Client: The target is bacterial isopentenyl-diphosphate Delta-isomerase.

Target sequence: MLETVILVDEKDHPFGTQEKLAAHTIPQRHRAFSVFIFNTQGETLIQRRALGKYHSPGLWANSCCGHPRPGEKVDLAASRRLHEELGFTCPLSPLTTVCYTLKLEKNMWELEYTHVFKGTYEGAIEPNPEEVCEMKWVPPETLRRDVLAHPTHYARWFRLYVLKHFEDIFGSAYLAGSSRI

Starting minibinder: QEPFDRKATEEETEEMIEKLLALYEQFKVSPRNPIFANMTAKEFIDFYMRQYSEILEYFPGDFEEQLRRRVQ

Folding the sequences together gives this model.
Amino acid sequence: MLETVILVDEKDHPFGTQEKLAAHTIPQRHRAFSVFIFNTQGETLIQRRALGKYHSPGLWANSCCGHPRPGEKVDLAASRRLHEELGFTCPLSPLTTVCYTLKLEKNMWELEYTHVFKGTYEGAIEPNPEEVCEMKWVPPETLRRDVLAHPTHYARWFRLYVLKHFEDIFGSAYLAGSSRI
Amino acid sequence: QEPFDRKATEEETEEMIEKLLALYEQFKVSPRNPIFANMTAKEFIDFYMRQYSEILEYFPGDFEEQLRRRVQ
Repeated sequence: MLETVILVDEKDHPFGTQEKLAAHTIPQRHRAFSVFIFNTQGETLIQRRALGKYHSPGLWANSCCGHPRPGEKVDLAASRRLHEELGFTCPLSPLTTVCYTLKLEKNMWELEYTHVFKGTYEGAIEPNPEEVCEMKWVPPETLRRDVLAHPTHYARWFRLYVLKHFEDIFGSAYLAGSSRI
Repeated sequence: QEPFDRKATEEETEEMIEKLLALYEQFKVSPRNPIFANMTAKEFIDFYMRQYSEILEYFPGDFEEQLRRRVQ
């Protein structure tokens, strides 16, 4: 049984469905979500992808990402996947949307219209070892410097988020713990 | 910007063309994508090219022409 994604145009208008792997090999834009979890100190929770993952094994990425199923509301899909990968739920708020095209190795592509969510959480985290091999809390500015210094440690979409969407994603958490006037 | 540090090879270009032709045939018979059931190959290519113009920067400038020749 293969996972199915929602095909969308550049404005997130759905027009069909496709098997997940096929949407990355014969590139088709599909709806996605990315979750960024913060603690009260303004640090973000990053995950290291399990070594058995289909692509980007062992690379660091945001707290959680994935795809709504056909008919599934994207916010509910984000909460479902957060629980499946990290063993918790928390209120999620929309932050922004990102529409991107990334070329991956071996003629694979990542074409997504991604809904980005923010959540705050400080409790126990129970990562699913089939999905996640390591986790840590990182200050956003420290993260940005490390992505610049060691980009190959990070998944390509995560580099995009940190380097091209930093203020949209981290600005409010950054302000909560920063010296902003 | 670094995803497109180079252009597609001839092999990669041909592989993508063949994949797109296969996708068109798959979509014509798929119950999950009914809007394609009555599309001509030309209409499918028009739809795809409009949605994925960023990909064309990776492939040769005549990629769309090559693809259209294959479906005539």

Consultant: All structures and binding changes here are computed predictions, unconfirmed by measurement.

Client: Tighter or looser binding after Phe47Ile in the binder?

Consultant: Looser, by prediction. Phe47, in the binder's second helix, rests against target Phe15, whereas isoleucine finds no lasting contact. The shorter side chain probably cannot reach that ring. The starting design remains the baseline.

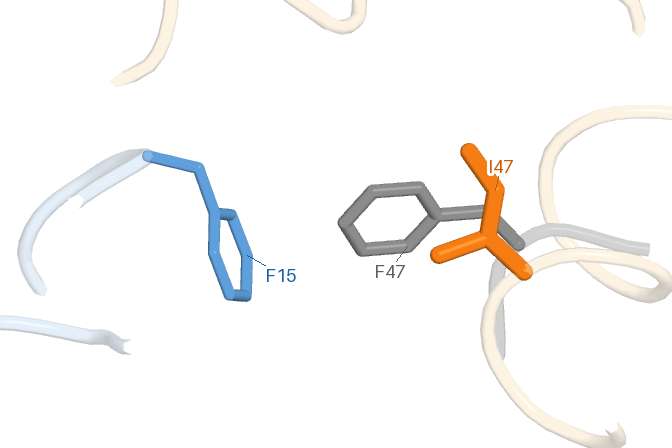
Phe47Ile beside target Phe15, with the old side chain gray, the new one orange and target residues blue. Each close-up shows one of several predicted models, with close polar atoms joined by dashes; the text follows the consensus of the predictions, so the two can differ.

Client: Could Ile45Val/Tyr52Asn give the binder a tighter hold?

Consultant: Yes, a far tighter predicted hold, making this candidate the baseline. Both positions lie in the second helix, where 45 has no stable target contact either way. Asn52 keeps tyrosine's hydrogen bond to the target's Arg29 backbone and its contact with target Leu111, while binder Glu2 gains a salt bridge to target Arg159. Less bulk may let the binder settle better, though neither replacement is tested alone.

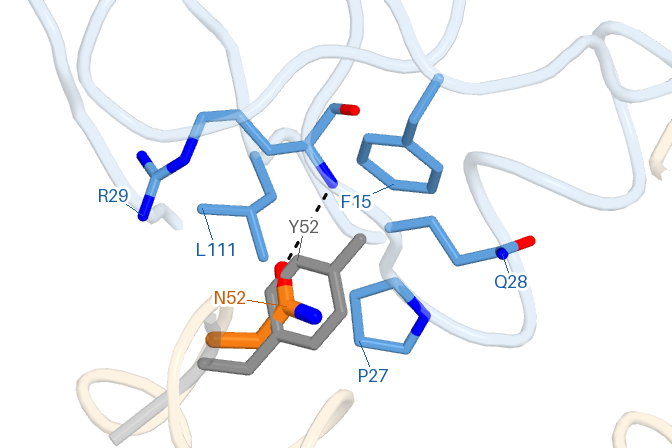
Tyr52Asn with target Phe15, Pro27, Gln28, Arg29 and Leu111.

Client: I'm tempted to drop Phe59Ile. Would I miss a better binder?

Consultant: No, drop it; predicted binding declines. Either residue at this loop position touches target Trp109, but a flat ring may cover tryptophan better than a branched chain does. Binder Tyr58 also loses its hydrogen bond to the target's Thr101 backbone.

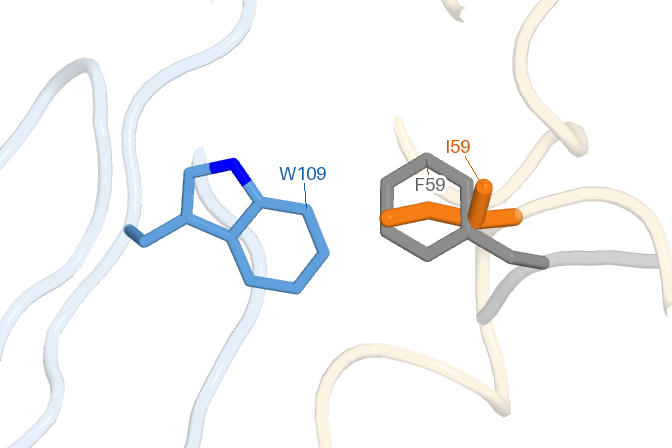
Phe59Ile beside target Trp109.

Client: Does the Gln51Tyr/Asn52Trp candidate hold on more tightly?

Consultant: Seemingly not; its modelled grip loosens greatly, so the baseline stands. In the second helix, Trp52 bonds to the target backbone at Pro27 instead of Arg29. Position 51 leaves target Asp9 to lie against Phe15, Gln28 and Arg29. Two large rings may shift the binder, since its Glu2 salt bridge also disappears.

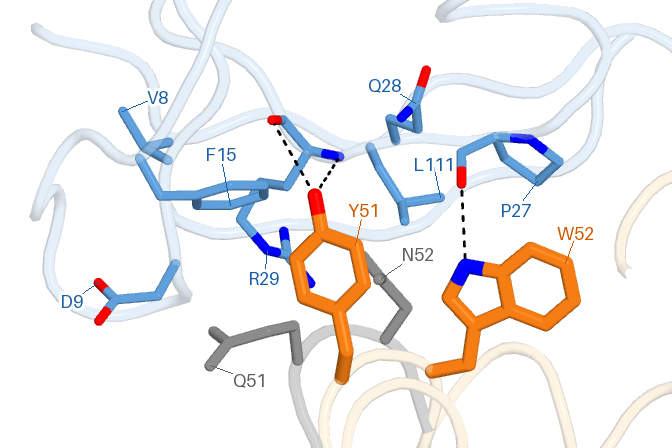
Gln51Tyr/Asn52Trp with target Asp9, Phe15, Pro27, Gln28, Arg29 and Leu111.

Client: How does Met16Ile/Arg32Pro change affinity?

Consultant: It is predicted to lower it, so neither is kept. Met16, in the binder's first helix, nestles against target Pro27 and Trp109, which isoleucine only grazes. Loop position 32 is marginal before and after. Losing methionine's flexible reach may matter, but proline could also distort the loop.

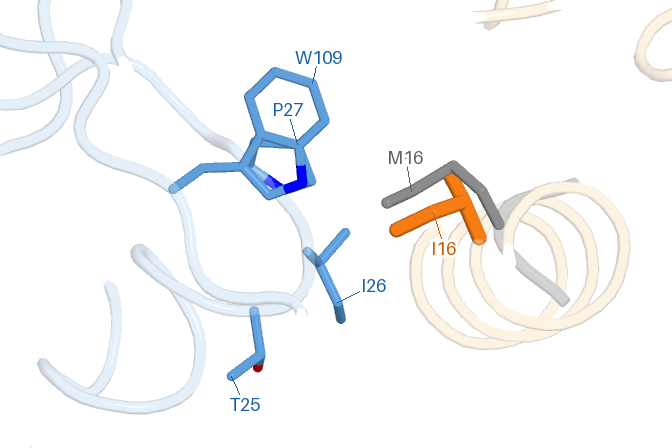
Met16Ile with target Thr25, Ile26, Pro27 and Trp109.

Client: For my report, what is the expected effect of Glu2Ala/Phe4Met/Phe36Leu?

Consultant: It is expected to diminish binding sharply, leaving the baseline unchanged. In the binder's opening loop, alanine forfeits the salt bridge to target Arg159, and methionine loses phenylalanine's contacts with target Lys103, Leu104 and Arg156. Binder Leu36 still meets target Phe15. Release of the opening loop is a plausible cause, though the three effects cannot be separated.

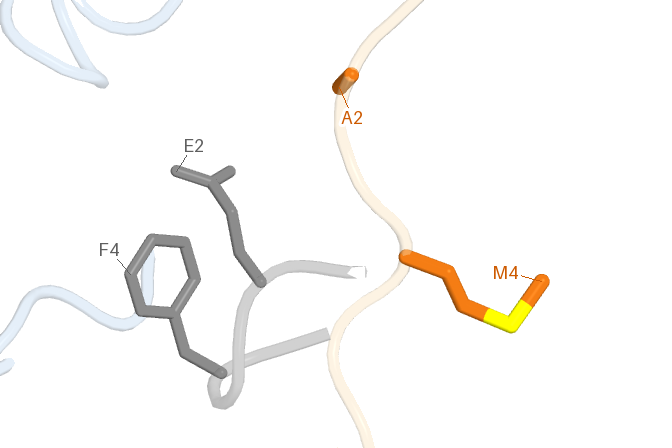
Glu2Ala/Phe4Met, with the old binder overlaid on the new pose and no target residue near enough to draw.

Client: Is binding tighter or looser with Gln26His/Glu54Arg?

Consultant: Looser in the model, so both are set aside. First-helix position 26 only brushes target Gln18 either way, and second-helix position 54 stays against target Thr101. Those contacts explain little, but reversing the charge near target Arg29 may be unfavorable.

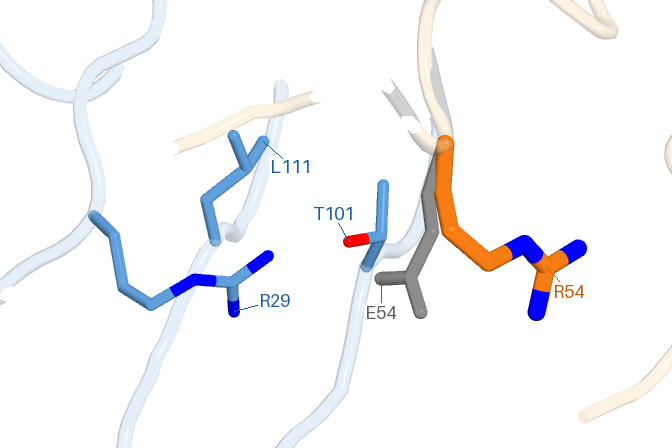
Glu54Arg with target Arg29, Thr101 and Leu111.

Client: Could Tyr58Phe tighten the hold?

Consultant: Yes, the computed hold is tighter, and this becomes the baseline. Removing the hydroxyl costs this second-helix residue its hydrogen bond to the target's Thr101 backbone. Yet the ring still meets target Thr101, Lys103 and Trp109, and adds Leu102. Snug nonpolar contact seems to be worth more here than that bond.

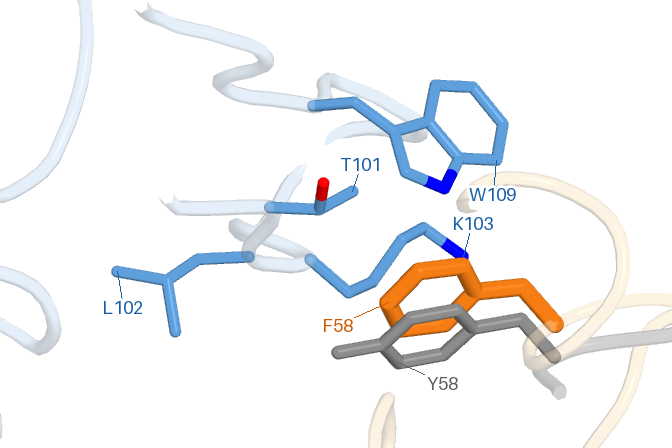
Tyr58Phe with target Thr101, Leu102, Lys103 and Trp109.

Client: Would dropping Glu2Tyr/Asn33His/Glu54Thr mean missing a better binder?

Consultant: No, drop it; predicted binding falls steeply. Binder Tyr2 touches target Arg156 and Arg159 but cannot form glutamate's salt bridges to them. Binder Thr54 likewise trades a salt bridge with target Arg29 for hydrogen bonds, while His33, in a binder loop, preserves the bond to the target's Thr17 backbone. Lost charge pairing is the likely cost, with no single replacement isolated.

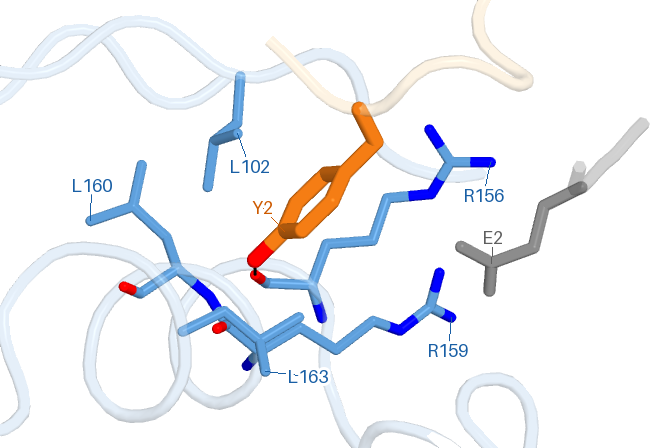
Glu2Tyr near target Arg156 and Arg159, with the old binder overlaid on the new pose.

Client: Does the Phe58Thr candidate grip the target more tightly?

Consultant: Seemingly not; its predicted grip is much weaker, so Phe58 stays. Threonine retains contact with target Trp109 but loses Thr101, Leu102 and Lys103. A small polar side chain apparently cannot span the surface that phenylalanine or tyrosine covers.

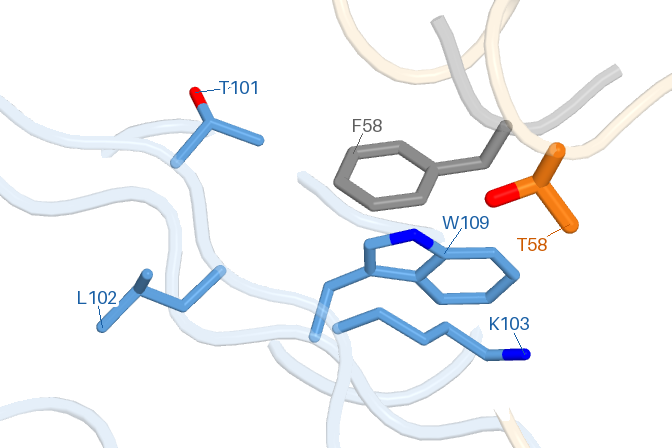
Phe58Thr with target Thr101, Leu102, Lys103 and Trp109.

Client: What does Glu54Val do to affinity?

Consultant: It lowers the computed affinity, so Glu54 stays. Valine still touches target Thr101 but gives up the salt bridge to Arg29 and the contact with Leu111. This lone replacement suggests that glutamate's charge and length matter, consistent with the candidates carrying arginine or threonine here.

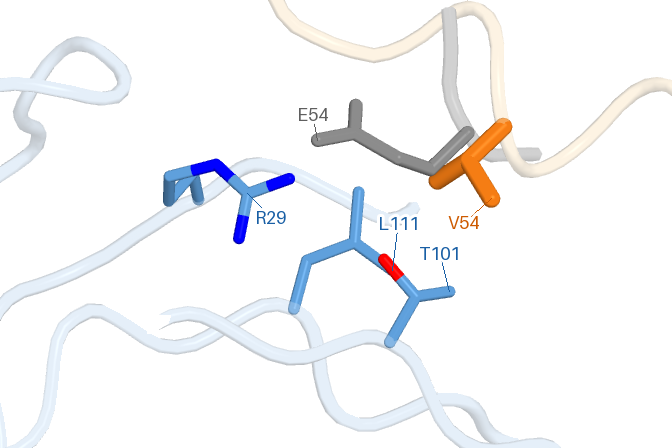
Glu54Val with target Arg29, Thr101 and Leu111.

Client: In brief, what effect should I expect from Leu20Ile/Gln26Ser/Arg32Ala?

Consultant: It is expected to enhance binding, and all three enter the baseline. In the first helix, Ile20 touches target Ile26 more lightly than leucine does, and binder position 26 has no lasting contact either way. In the loop, Ala32 merely skims target Thr17, where arginine also brushes Thr4, Gln18 and Glu19. These contacts do not explain the gain.

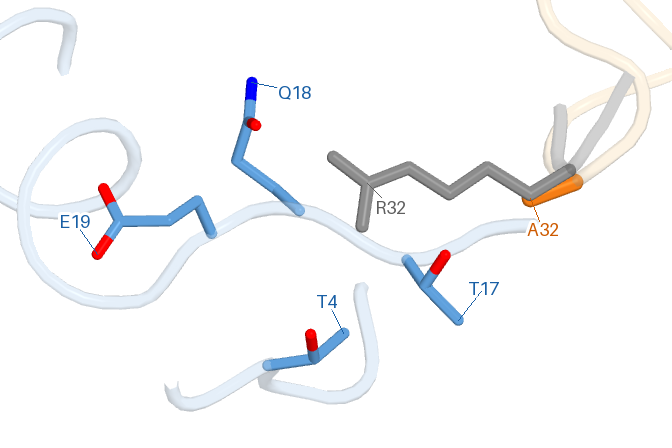
Arg32Ala with target Thr4, Thr17, Gln18 and Glu19.

Client: Tighter or looser after Gln51Tyr alone?

Consultant: Looser, the prediction says, so glutamine stays. Tyrosine keeps the contact with target Asp9 and the backbone hydrogen bond to Arg29, but loses Phe15. The rigid ring may fit less well here, which could also contribute to the Gln51Tyr/Asn52Trp result.

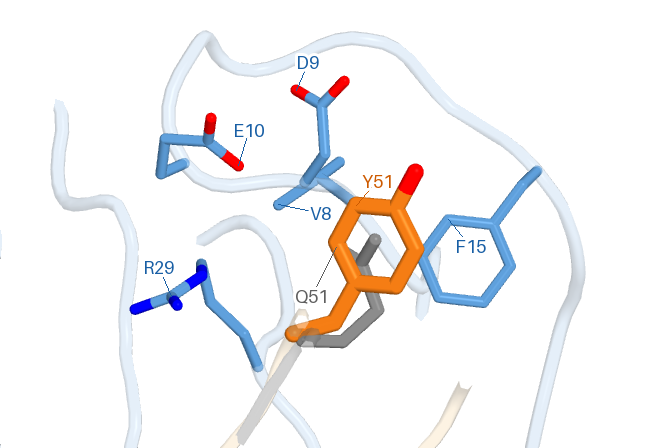
Gln51Tyr with target Val8, Asp9, Glu10, Phe15 and Arg29.

Client: Could Phe47Tyr/Tyr48Leu give a firmer hold?

Consultant: No, the modelled hold is far looser, and the baseline stands. In the second helix, Tyr47 stays against target Phe15 and adds a hydrogen bond to target Gln28. Binder Leu48, however, loses tyrosine's bond to the target's Pro27 backbone. That loss may dominate, although the added hydroxyl at 47 could also disturb the fit.

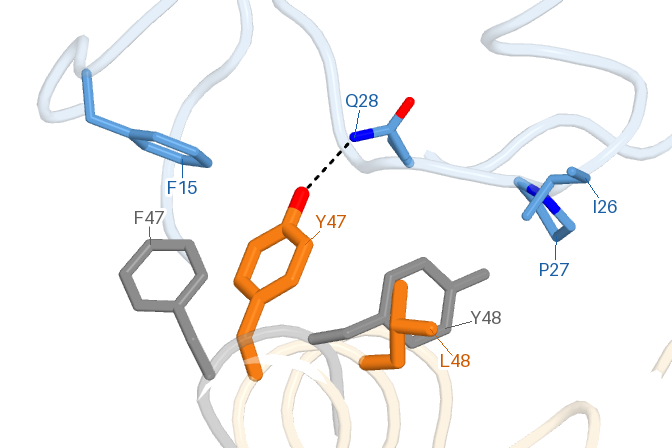
Phe47Tyr/Tyr48Leu with target Phe15, Ile26, Pro27 and Gln28.

Client: If I leave out Lys19Arg, am I missing a better binder?

Consultant: No, it is predicted to bind about the same, so lysine stays. Both long, positive side chains lean from the first helix onto target Ile26, and they seem interchangeable.

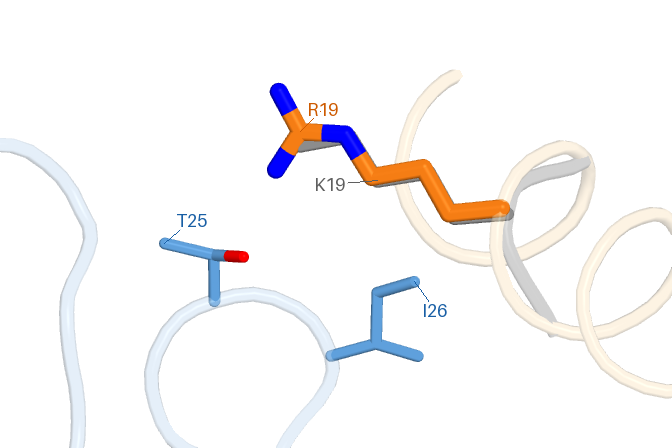
Lys19Arg with target Thr25 and Ile26.

Client: Which design comes out best overall?

Consultant: The one carrying Leu20Ile/Gln26Ser/Arg32Ala/Ile45Val/Tyr52Asn/Tyr58Phe. It is predicted to bind far better than the start, and its interface is modelled with confidence.

Final sequence: QEPFDRKATEEETEEMIEKILALYESFKVSPANPIFANMTAKEFVDFYMRQNSEILEFFPGDFEEQLRRRVQ

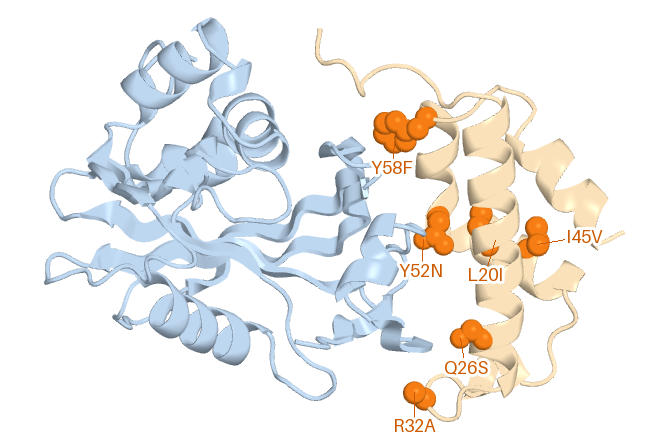
The final complex, with the target pale blue, the binder pale orange and side chains that differ from the start as orange spheres.

Client: What does this target want from a binder?

Consultant: The predictions favor phenylalanine at binder position 47, against target Phe15, and at 58 and 59, against target Trp109. They also favor glutamate at 54, paired with target Arg29, and glutamine over tyrosine at 51.

Candidates with combined replacements support other choices less directly. In the opening loop, binder Glu2 pairs with target Arg156 and Arg159, with binder Phe4 alongside. Binder Met16 reaches target Pro27 and Trp109, while binder Tyr48 and the compact Asn52 hydrogen-bond to the target backbone at Pro27 and Arg29, respectively.

The predictions argue against shrinking the aromatic side chains at 47, 58 and 59, removing the negative charges at 2 and 54, or putting bulky rings at 51 and 52. An extra hydrogen bond is no guarantee of improvement either: at 58, the plain ring is favored over tyrosine.